Nanobody replacements against a DUF1918 domain

The target is a DUF1918 domain-containing protein from Actinomycetota.

Target sequence: MEIGTRVEVRNNFDHEWARGFEVIEVDMVSEEPAYRVKRTADGRPLPVWFTEDSIREERRGRGMWWV

Starting nanobody binder, numbered sequentially along the chain: QVQLQESGGGLVQAGGSLRLSCAVSGIDIGDADMYWYRQAPGKQRELVAIILIGYLIIYADSAKGRFTISRDNTKNTVYLQMDNLKPEDTAVYYCNAYGKGRDYWGQGTQVTVSS

Here is the predicted structure of the unmutated complex.
């Protein structure tokens, strides 16, 4: 995933997905990439890194039809 | 006039439990992102847990499985339940709130875990 990708992130407590984030940084130092995100509503960066199992692209499906 | 006041720290033996409280005034915690950080002597401040507006709860790896963040909007208070404490958890614990475009910090509460 690239910087600027709209994503959902997974709660590491109950594993529920949260929408409304955007990738702002990618760290490729290790074999597994890690990501930092911001909340799109206010641009607030989260003070954590997400591994690939805790982040996914936000689906744009039916929402685009209503615009 | 936003104030955060931590309490519940103290001395506890390894394997024990503590519940930290962060009483908030001046903002509604239902409209804020809430965080717990800690800082041990000689170390940088590190994130422990997040509870954002909405449902996102995230724990640092060192806290996952042992610590639980929660909030009670009727008391305008955020909690950190800390179970199975280890000497490595010894630190000053800070509550942080992000709301109305600003960060607010408490003064911290000392947690000391003896072996």
């Amino acid at each position: 995933m690239e910087i600027g990708t709209r994503v959902e992130v997974r709660n590491n407590f109950d594993h529920e997905w949260a929408r409304g984030f955007e990738v702002i940084e990618v760290d490729m130092v290790s074999e597994e990439p890690a990501y930092r995100v911001k909340r799109t509503a206010d641009g607030r960066p989260l003070p954590v890194w997400f591994t690939e199992d805790s982040i996914r692209e936000e689906r744009r499906g039916r929402g685009m039809w209503w615009v | 006039q936003v104030q955060l006041q931590e309490s519940g720290g103290g001395l506890v033996q390894a394997g024990g439990s503590l519940r930290l409280s962060c009483a908030v005034s001046g903002i509604d915690i239902g409209d804020a992102d809430m965080y717990w950080y800690r800082q041990a002597p000689g170390k940088q401040r590190e994130l422990v847990a997040i509870i954002l507006i909405g449902y996102l709860i995230i724990y640092a790896d060192s806290a996952k499985g042992r610590f639980t963040i929660s909030r009670d909007n009727t008391k305008n208070t955020v909690y950190l339940q800390m179970d199975n404490l280890k000497p490595e958890d010894t630190a000053v614990y800070y509550c942080n709130a992000y709301g109305k475009g600003r960060d607010y910090w408490g003064q911290g509460t000392q947690v000391t875990v003896s072996s």

Every structure and binding verdict here comes from computation, not experiment.

1. Q: Binder D33 (CDR1) and D103 (CDR3) form salt bridges with target R39 and R44, while binder Y59 (CDR2) touches target F13 and makes a backbone hydrogen bond to N12. Would D33→E + Y59→H + D103→N be preferred over the starting design?
A: No, predicted binding is far worse, with no reliable pose. Lengthening one acid and neutralizing the other may upset both arginine pairings, though Y59→H could also contribute.

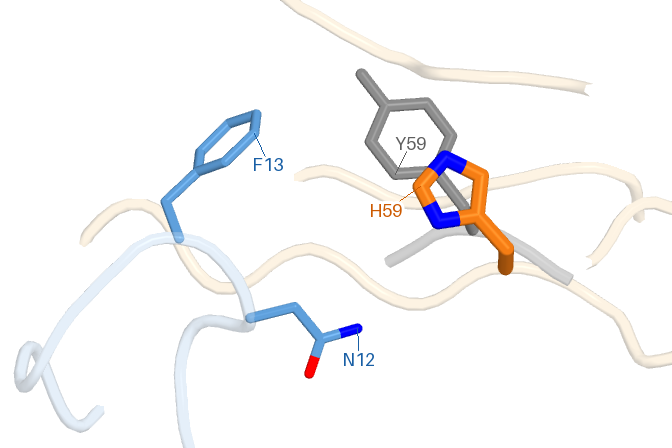
Y59→H beside target N12 and F13, with the old side chain gray, the new one orange and target residues blue. Each close-up shows one of several predicted models, with close polar atoms joined by dashes; the text goes by what most predictions agree on, which may be fewer bonds.

2. Q: Binder I50 (CDR2) rests on target P47, and binder Y98 (CDR3) on target R44. Does I50→L + Y98→D bind better or worse?
A: Worse, by prediction. L50 keeps its contact and D98 pairs with R44, but binder D103 loses that salt bridge and binder L56 leaves target A18. The new acid seems merely to displace an existing partner.

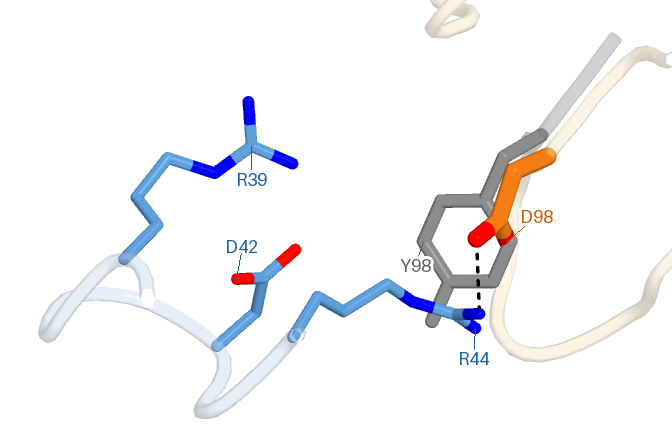
Y98→D near target R39, D42 and R44.

3. Q: Binder I58 (CDR2) packs against target V48 and F50, Y59 meets target N12 and F13, and K100 (CDR3) has no steady partner. What is the predicted effect of I58→L + Y59→N + K100→A?
A: None, or nearly so. L58 keeps only F50, N59 only the backbone bond to N12, and A100 stays free. Binder K64 also leaves N12. The lost contacts appear dispensable here, and the starting sequence remains the working design.

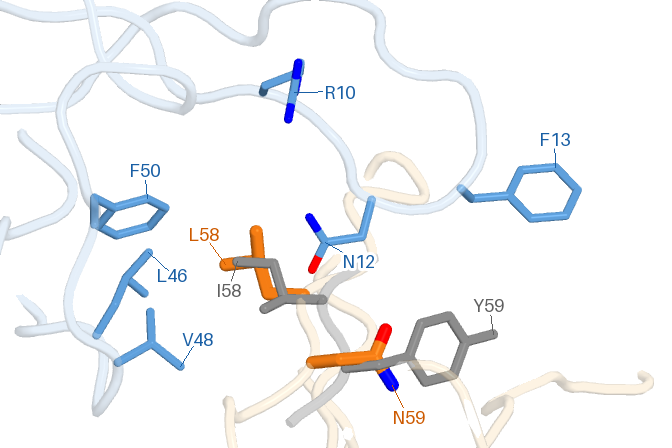
I58→L + Y59→N near target N12, F13, V48 and F50.

4. Q: Binder I29 (CDR1) has no lasting target contact, and Y55 (CDR2) only grazes target N11. Would I29→V + Y55→G be favored?
A: Yes, it is predicted to bind better, and both replacements enter the working design. Neither new residue steadily touches the target, so contacts do not explain the gain. Glycine may let CDR2 bend more easily, but its effect is not isolated.

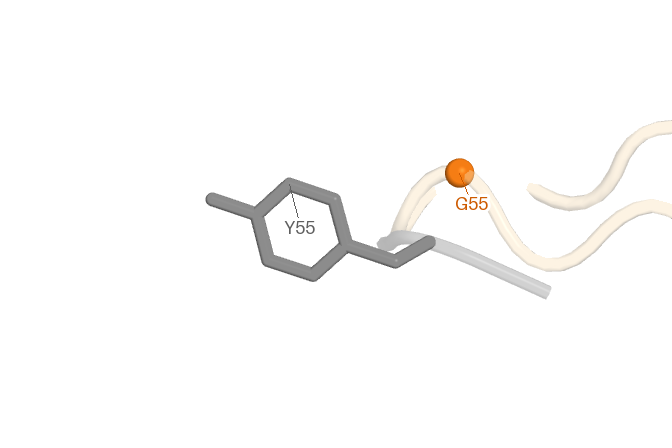
Y55→G, with no target residue close enough to draw.

5. Q: Binder I58 still sits on target V48 and F50, and K100 still has no partner. Should we expect I58→L + K100→A to bind better or worse than the working design?
A: Worse; predicted binding drops. L58 keeps F50 but trades V48 for target N11, while A100 touches nothing steadily. Exchanging a nonpolar neighbor for a polar one may be costly, though the lost lysine could matter too.

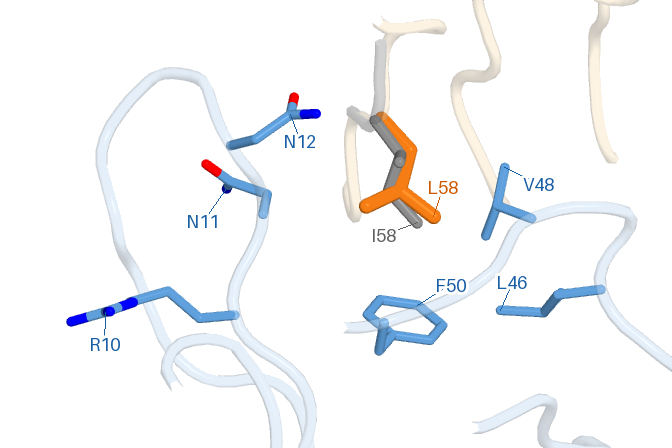
I58→L among target N11, V48 and F50.

6. Q: Binder D33 pairs with target R39, Y59 meets target N12 and F13, and Y98 lies against target R44. What verdict describes D33→K + Y59→W + Y98→A?
A: Decline, and a large predicted one, without a dependable pose. Lysine would face R39 with a like charge, alanine offers R44 little surface, and tryptophan adds bulk. Any of these could be responsible.

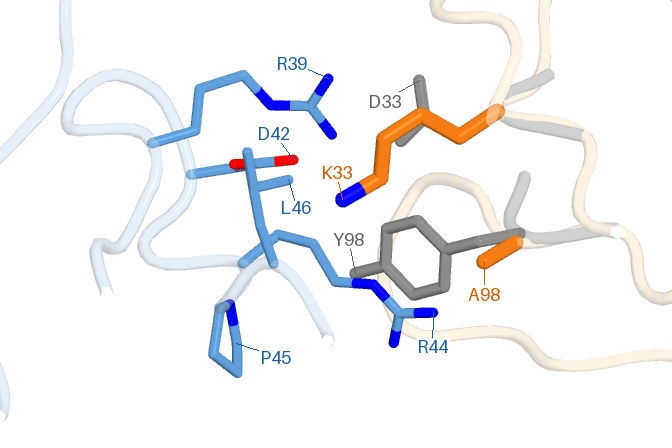
D33→K + Y98→A near target R39 and R44, with the mutant laid onto the earlier design's pose.

7. Q: Binder Y35 (CDR1) hydrogen-bonds to target R44 and packs on P47. In CDR2, I57 brushes target N11 and N12, and I58 covers target V48 and F50. Would Y35→W + I57→V + I58→M be preferred?
A: No, the working design is predicted to bind far better, and the mutant finds no convincing placement. Tryptophan lacks tyrosine's hydroxyl and needs more room, a plausible but unproven cause.

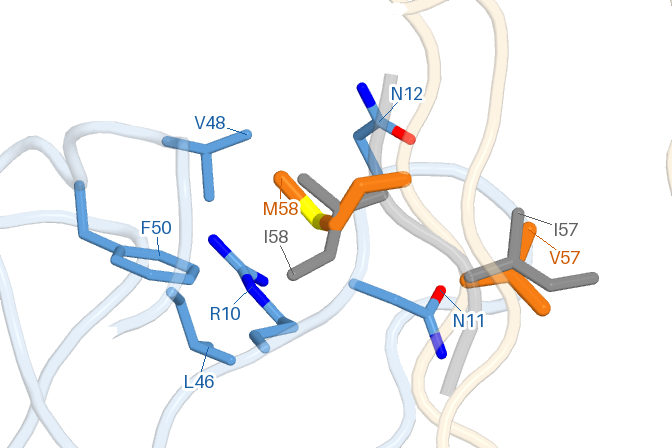
I57→V + I58→M near target N11, N12, V48 and F50.

8. Q: Binder L52 (CDR2) packs against target F21 and L46, while Y59 meets target N12 and F13. Is L52→F + Y59→G a better or worse prospect?
A: Far worse in the prediction, with no trustworthy pose. A rigid ring may not fit where leucine does, and glycine may loosen the stretch of backbone facing N12.

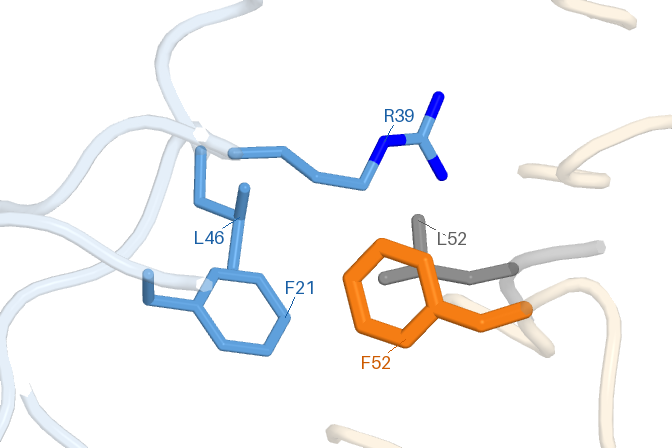
L52→F near target F21, R39 and L46.

9. Q: Binder I53 (CDR2) has no steady partner, I58 touches target V48 and F50, and Y59 meets target N12 and F13. What follows from I53→P + I58→L + Y59→N?
A: Improvement in predicted binding, and all three replacements join the working design. P53 stays off the target, L58 keeps F50 and N59 keeps its bond to N12. Nearby, binder G55 gains a backbone hydrogen bond to target N11, L56 gains packing on target V9, and I57 bonds backbone to backbone with N12. Proline may steady a favorable loop shape: the other two replacements bring no gain in mutant 3, although the background differs there.

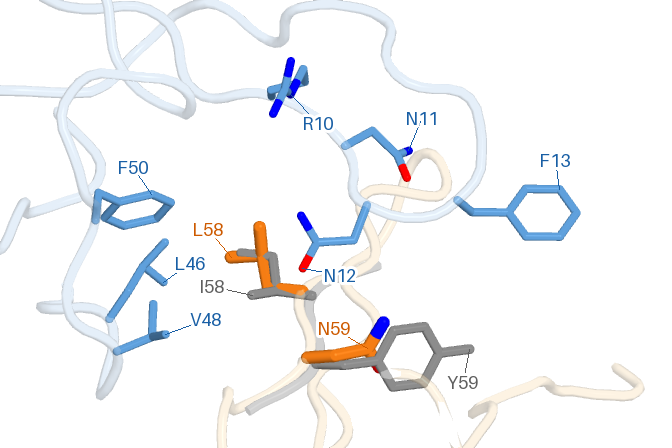
I58→L + Y59→N near target N11, N12, F13 and F50.

10. Q: Binder N59 makes a backbone bond to target N12, and G99 (CDR3) has no steady contact. Would N59→Y + G99→L be favored over the working design?
A: No, predicted binding is far worse. Y59 keeps the bond and regains target F13, L99 grazes target D42, and binder Y35 and L52 add packing. However, the backbone bonds of binder G55 and I57 disappear, suggesting that CDR2 alignment outweighs extra contact.

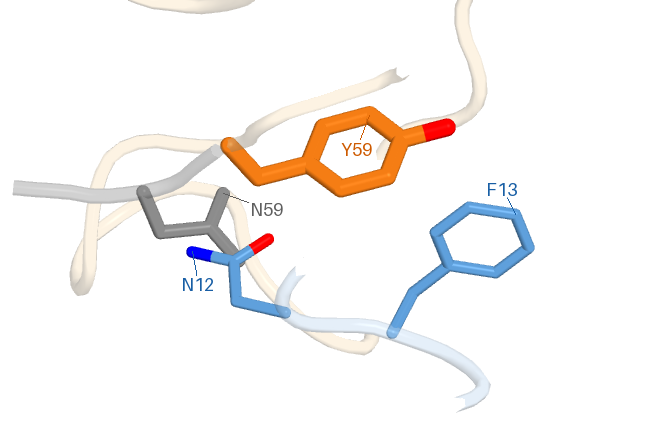
N59→Y beside target N12 and F13.

11. Q: Binder Y35 meets target R44 and P47, G55 bonds to target N11, and L56 (CDR2) nestles among target V9, N11, A18 and F21. Does Y35→W + G55→K + L56→I bind better or worse?
A: Much worse, by prediction, and no pose is credible. Lysine restricts backbone angles that glycine allows, and isoleucine branches closer to the backbone than leucine. Y35→W is also suspect, being shared with mutant 7.

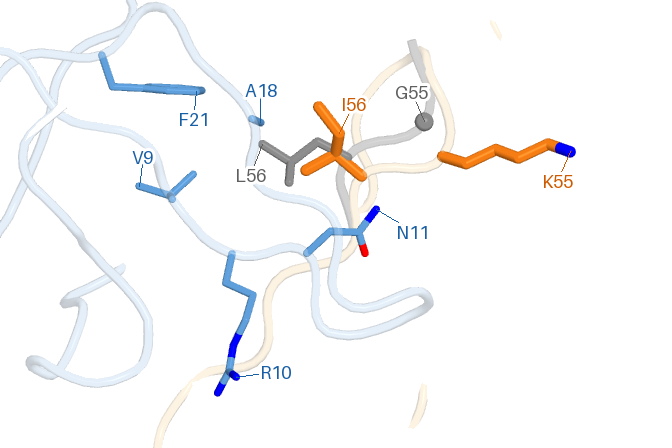
G55→K + L56→I near target V9, N11, A18 and F21.

12. Q: Binder L52 now only skims target F21, R39 and L46, L58 rests on target F50, and D103 pairs with target R44. What verdict fits L52→F + L58→R + D103→Y?
A: Decline, a steep one in the model, which cannot place the mutant reliably. Removing a salt bridge and putting charge against a nonpolar patch are both likely costs.

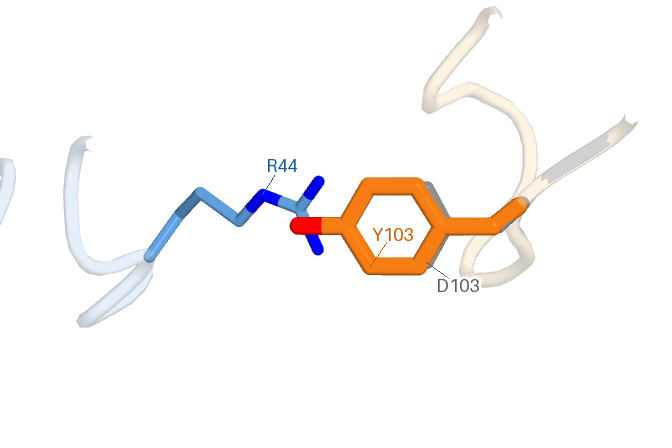
D103→Y beside target R44, with the mutant laid onto the earlier design's pose.

13. Q: Binder L56 contacts target V9, N11, A18 and F21, and Y98 leans on target R44. Would L56→F + Y98→F be preferred?
A: No, the working design is predicted to be far better. F98 retains R44, F56 swaps F21 for target R10, and binder L58 gains target V48. The G55 and I57 backbone bonds vanish, perhaps because the larger ring at 56 displaces CDR2.

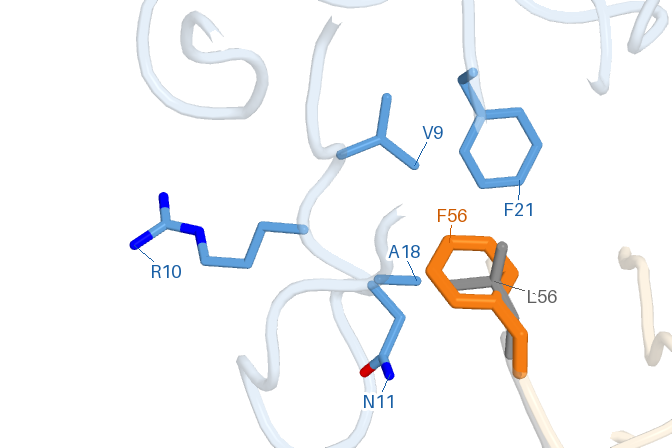
L56→F among target V9, R10, N11, A18 and F21.

14. Q: Binder L56 occupies the patch around target V9, A18 and F21, and L58 lies on target F50. Should L56→Y + L58→D bind better or worse?
A: Far worse, as computed, with no settled pose. Tyrosine may crowd its site, while aspartate would give up water without an obvious partner on F50.

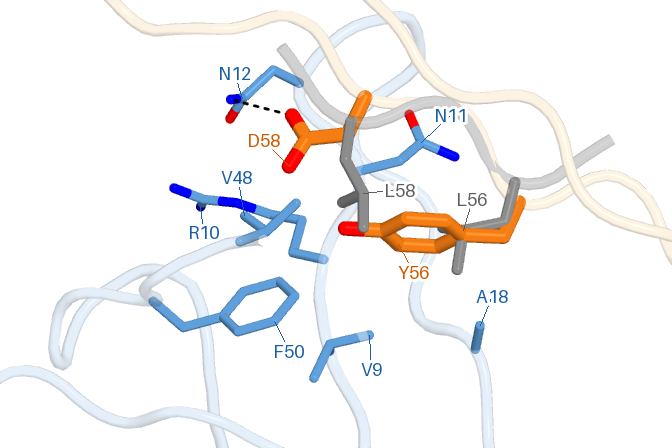
L56→Y + L58→D near target V9, N11, A18 and F50.

15. Q: Binder I50 packs on target P47 and V48, L52 skims target F21, R39 and L46, and L58 touches target F50. What does I50→Q + L52→Y + L58→R do?
A: Decline. The predicted loss is large and the placement uncertain. All three replacements bring polar or charged groups to a largely nonpolar surface, which probably suits it poorly.

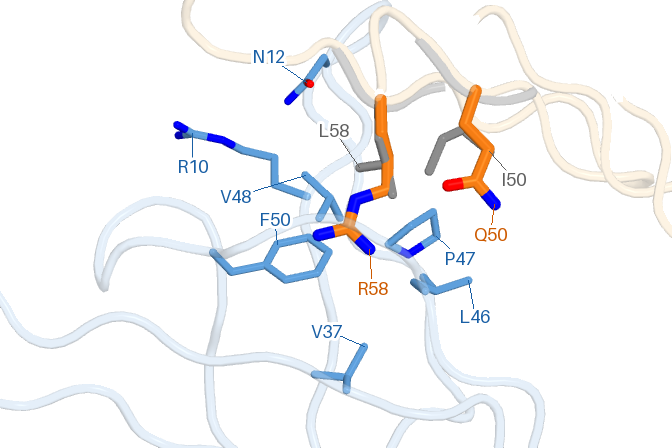
I50→Q + L58→R near target P47, V48 and F50, with the mutant laid onto the earlier design's pose.

16. Q: Binder D33 pairs with target R39, I57 bonds to the target N12 backbone and packs on F13, and Y98 covers target R44. Would D33→T + I57→N + Y98→N be favored?
A: No, predicted binding falls sharply and no reliable pose emerges. Losing a charge and two packing surfaces together is the likely reason, though their shares cannot be separated.

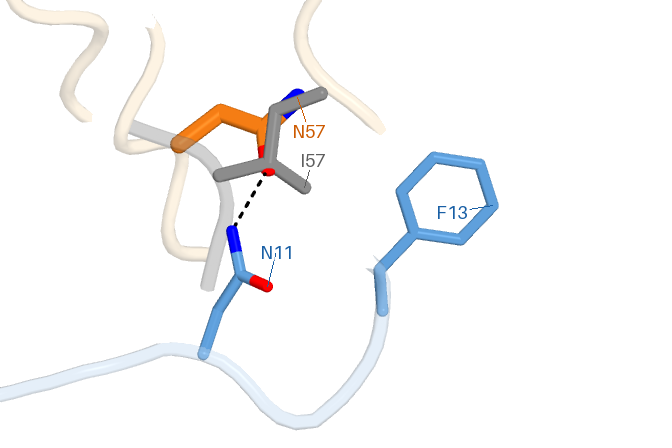
I57→N near target N11 and F13.

17. Q: Binder D33 pairs with target R39, L56 spans target V9, N11, A18 and F21, and L58 meets target F50. Is D33→G + L56→V + L58→F better or worse?
A: Far worse, by prediction. G33 loses the salt bridge and V56 reaches only A18, while F58 spreads across target V9, N11, L46 and F50. Binder Y35, G55 and I57 lose their hydrogen bonds. Added packing, including some from binder Y35 and L52, apparently cannot compensate.

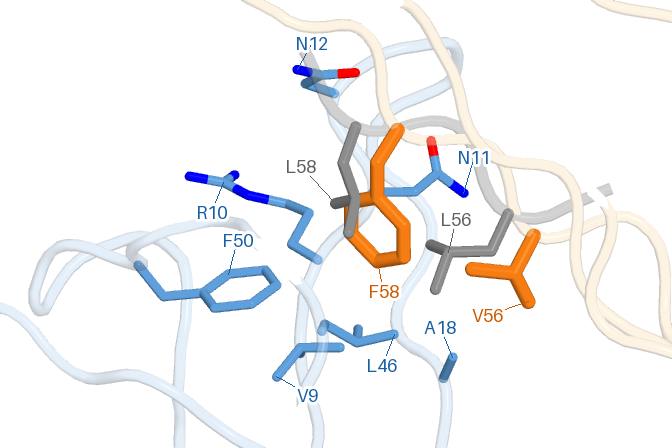
L56→V + L58→F near target V9, N11, A18, L46 and F50.

18. Q: Binder L58 packs on target F50, and N59 makes a backbone bond to target N12. What word sums up L58→M + N59→S?
A: Decline, predicted to be large. S59 keeps its bond, M58 adds target N11 and N12 to F50, and binder D33 gains a salt bridge with target R44. Yet the G55 and I57 backbone bonds are lost again, possibly because methionine intrudes beside their partners.

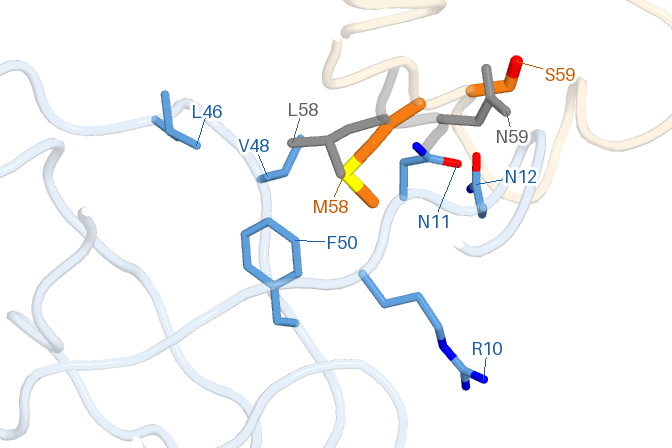
L58→M + N59→S near target N11, N12 and F50.

19. Q: Binder G30 (CDR1), G99 and G101 (both CDR3) have no steady target contacts. Would G30→I + G99→L + G101→L be preferred over the working design?
A: Yes, it is predicted to bind better, and all three replacements are kept. None makes a lasting contact, so the cause is unclear, though replacing glycines may stiffen the loops. Since G99→L is tolerated here, N59→Y becomes the likelier source of the loss in mutant 10.

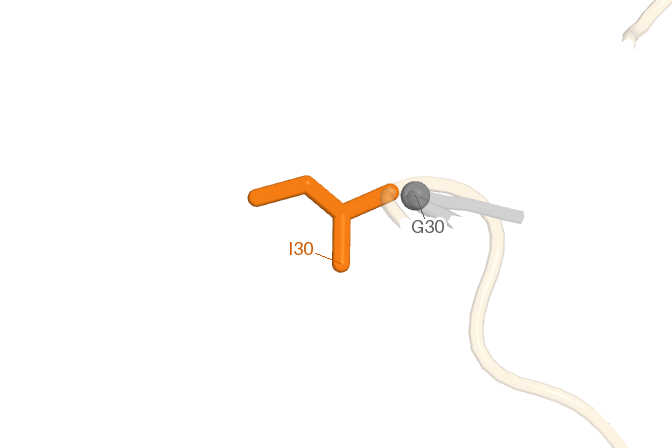
G30→I, with no target residue close enough to draw.

The best design overall is mutant 19, carrying I29→V + G30→I + I53→P + Y55→G + I58→L + Y59→N + G99→L + G101→L. It is predicted to bind far better than the start, although its modelled interface is only moderately confident.

Final sequence: QVQLQESGGGLVQAGGSLRLSCAVSGIDVIDADMYWYRQAPGKQRELVAIILPGGLILNADSAKGRFTISRDNTKNTVYLQMDNLKPEDTAVYYCNAYLKLRDYWGQGTQVTVSS

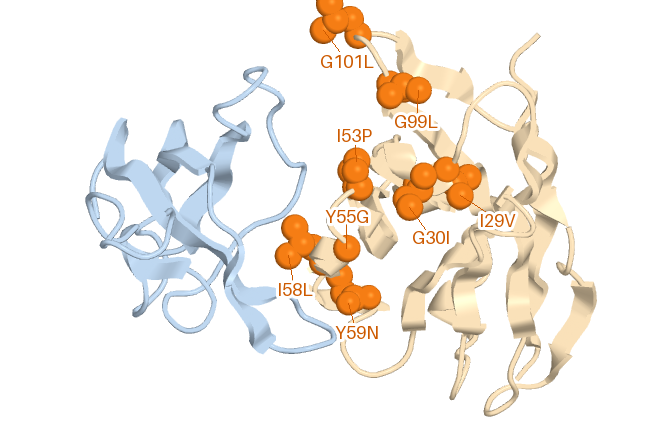
The final complex, with the target pale blue, the binder pale orange and side chains that differ from the start as orange spheres.

What does this target want? The predictions favor a CDR2 aligned along target N11 and N12, with backbone hydrogen bonds at binder G55, I57 and N59. They favor medium-sized aliphatic side chains on the nonpolar surface: binder L56 against target V9, A18 and F21, I57 on F13, L58 on F50, and I50 with framework L47 on P47 and V48. Target R39 and R44 are best met by binder aspartates at 33 and 103, with Y35 hydrogen-bonding to R44 and Y98 packing against it. Proline at 53 and bulkier residues in place of the noncontacting glycines accompany predicted gains, perhaps by shaping the loops.

Because every mutant combines replacements, the warnings are inferences. The predictions disfavor aromatic rings at binder 52, 56 and 58, tryptophan at 35, charge at 58 and loss of either aspartate. Above all, they disfavor extra side-chain contact that comes at the expense of the CDR2 backbone bonds.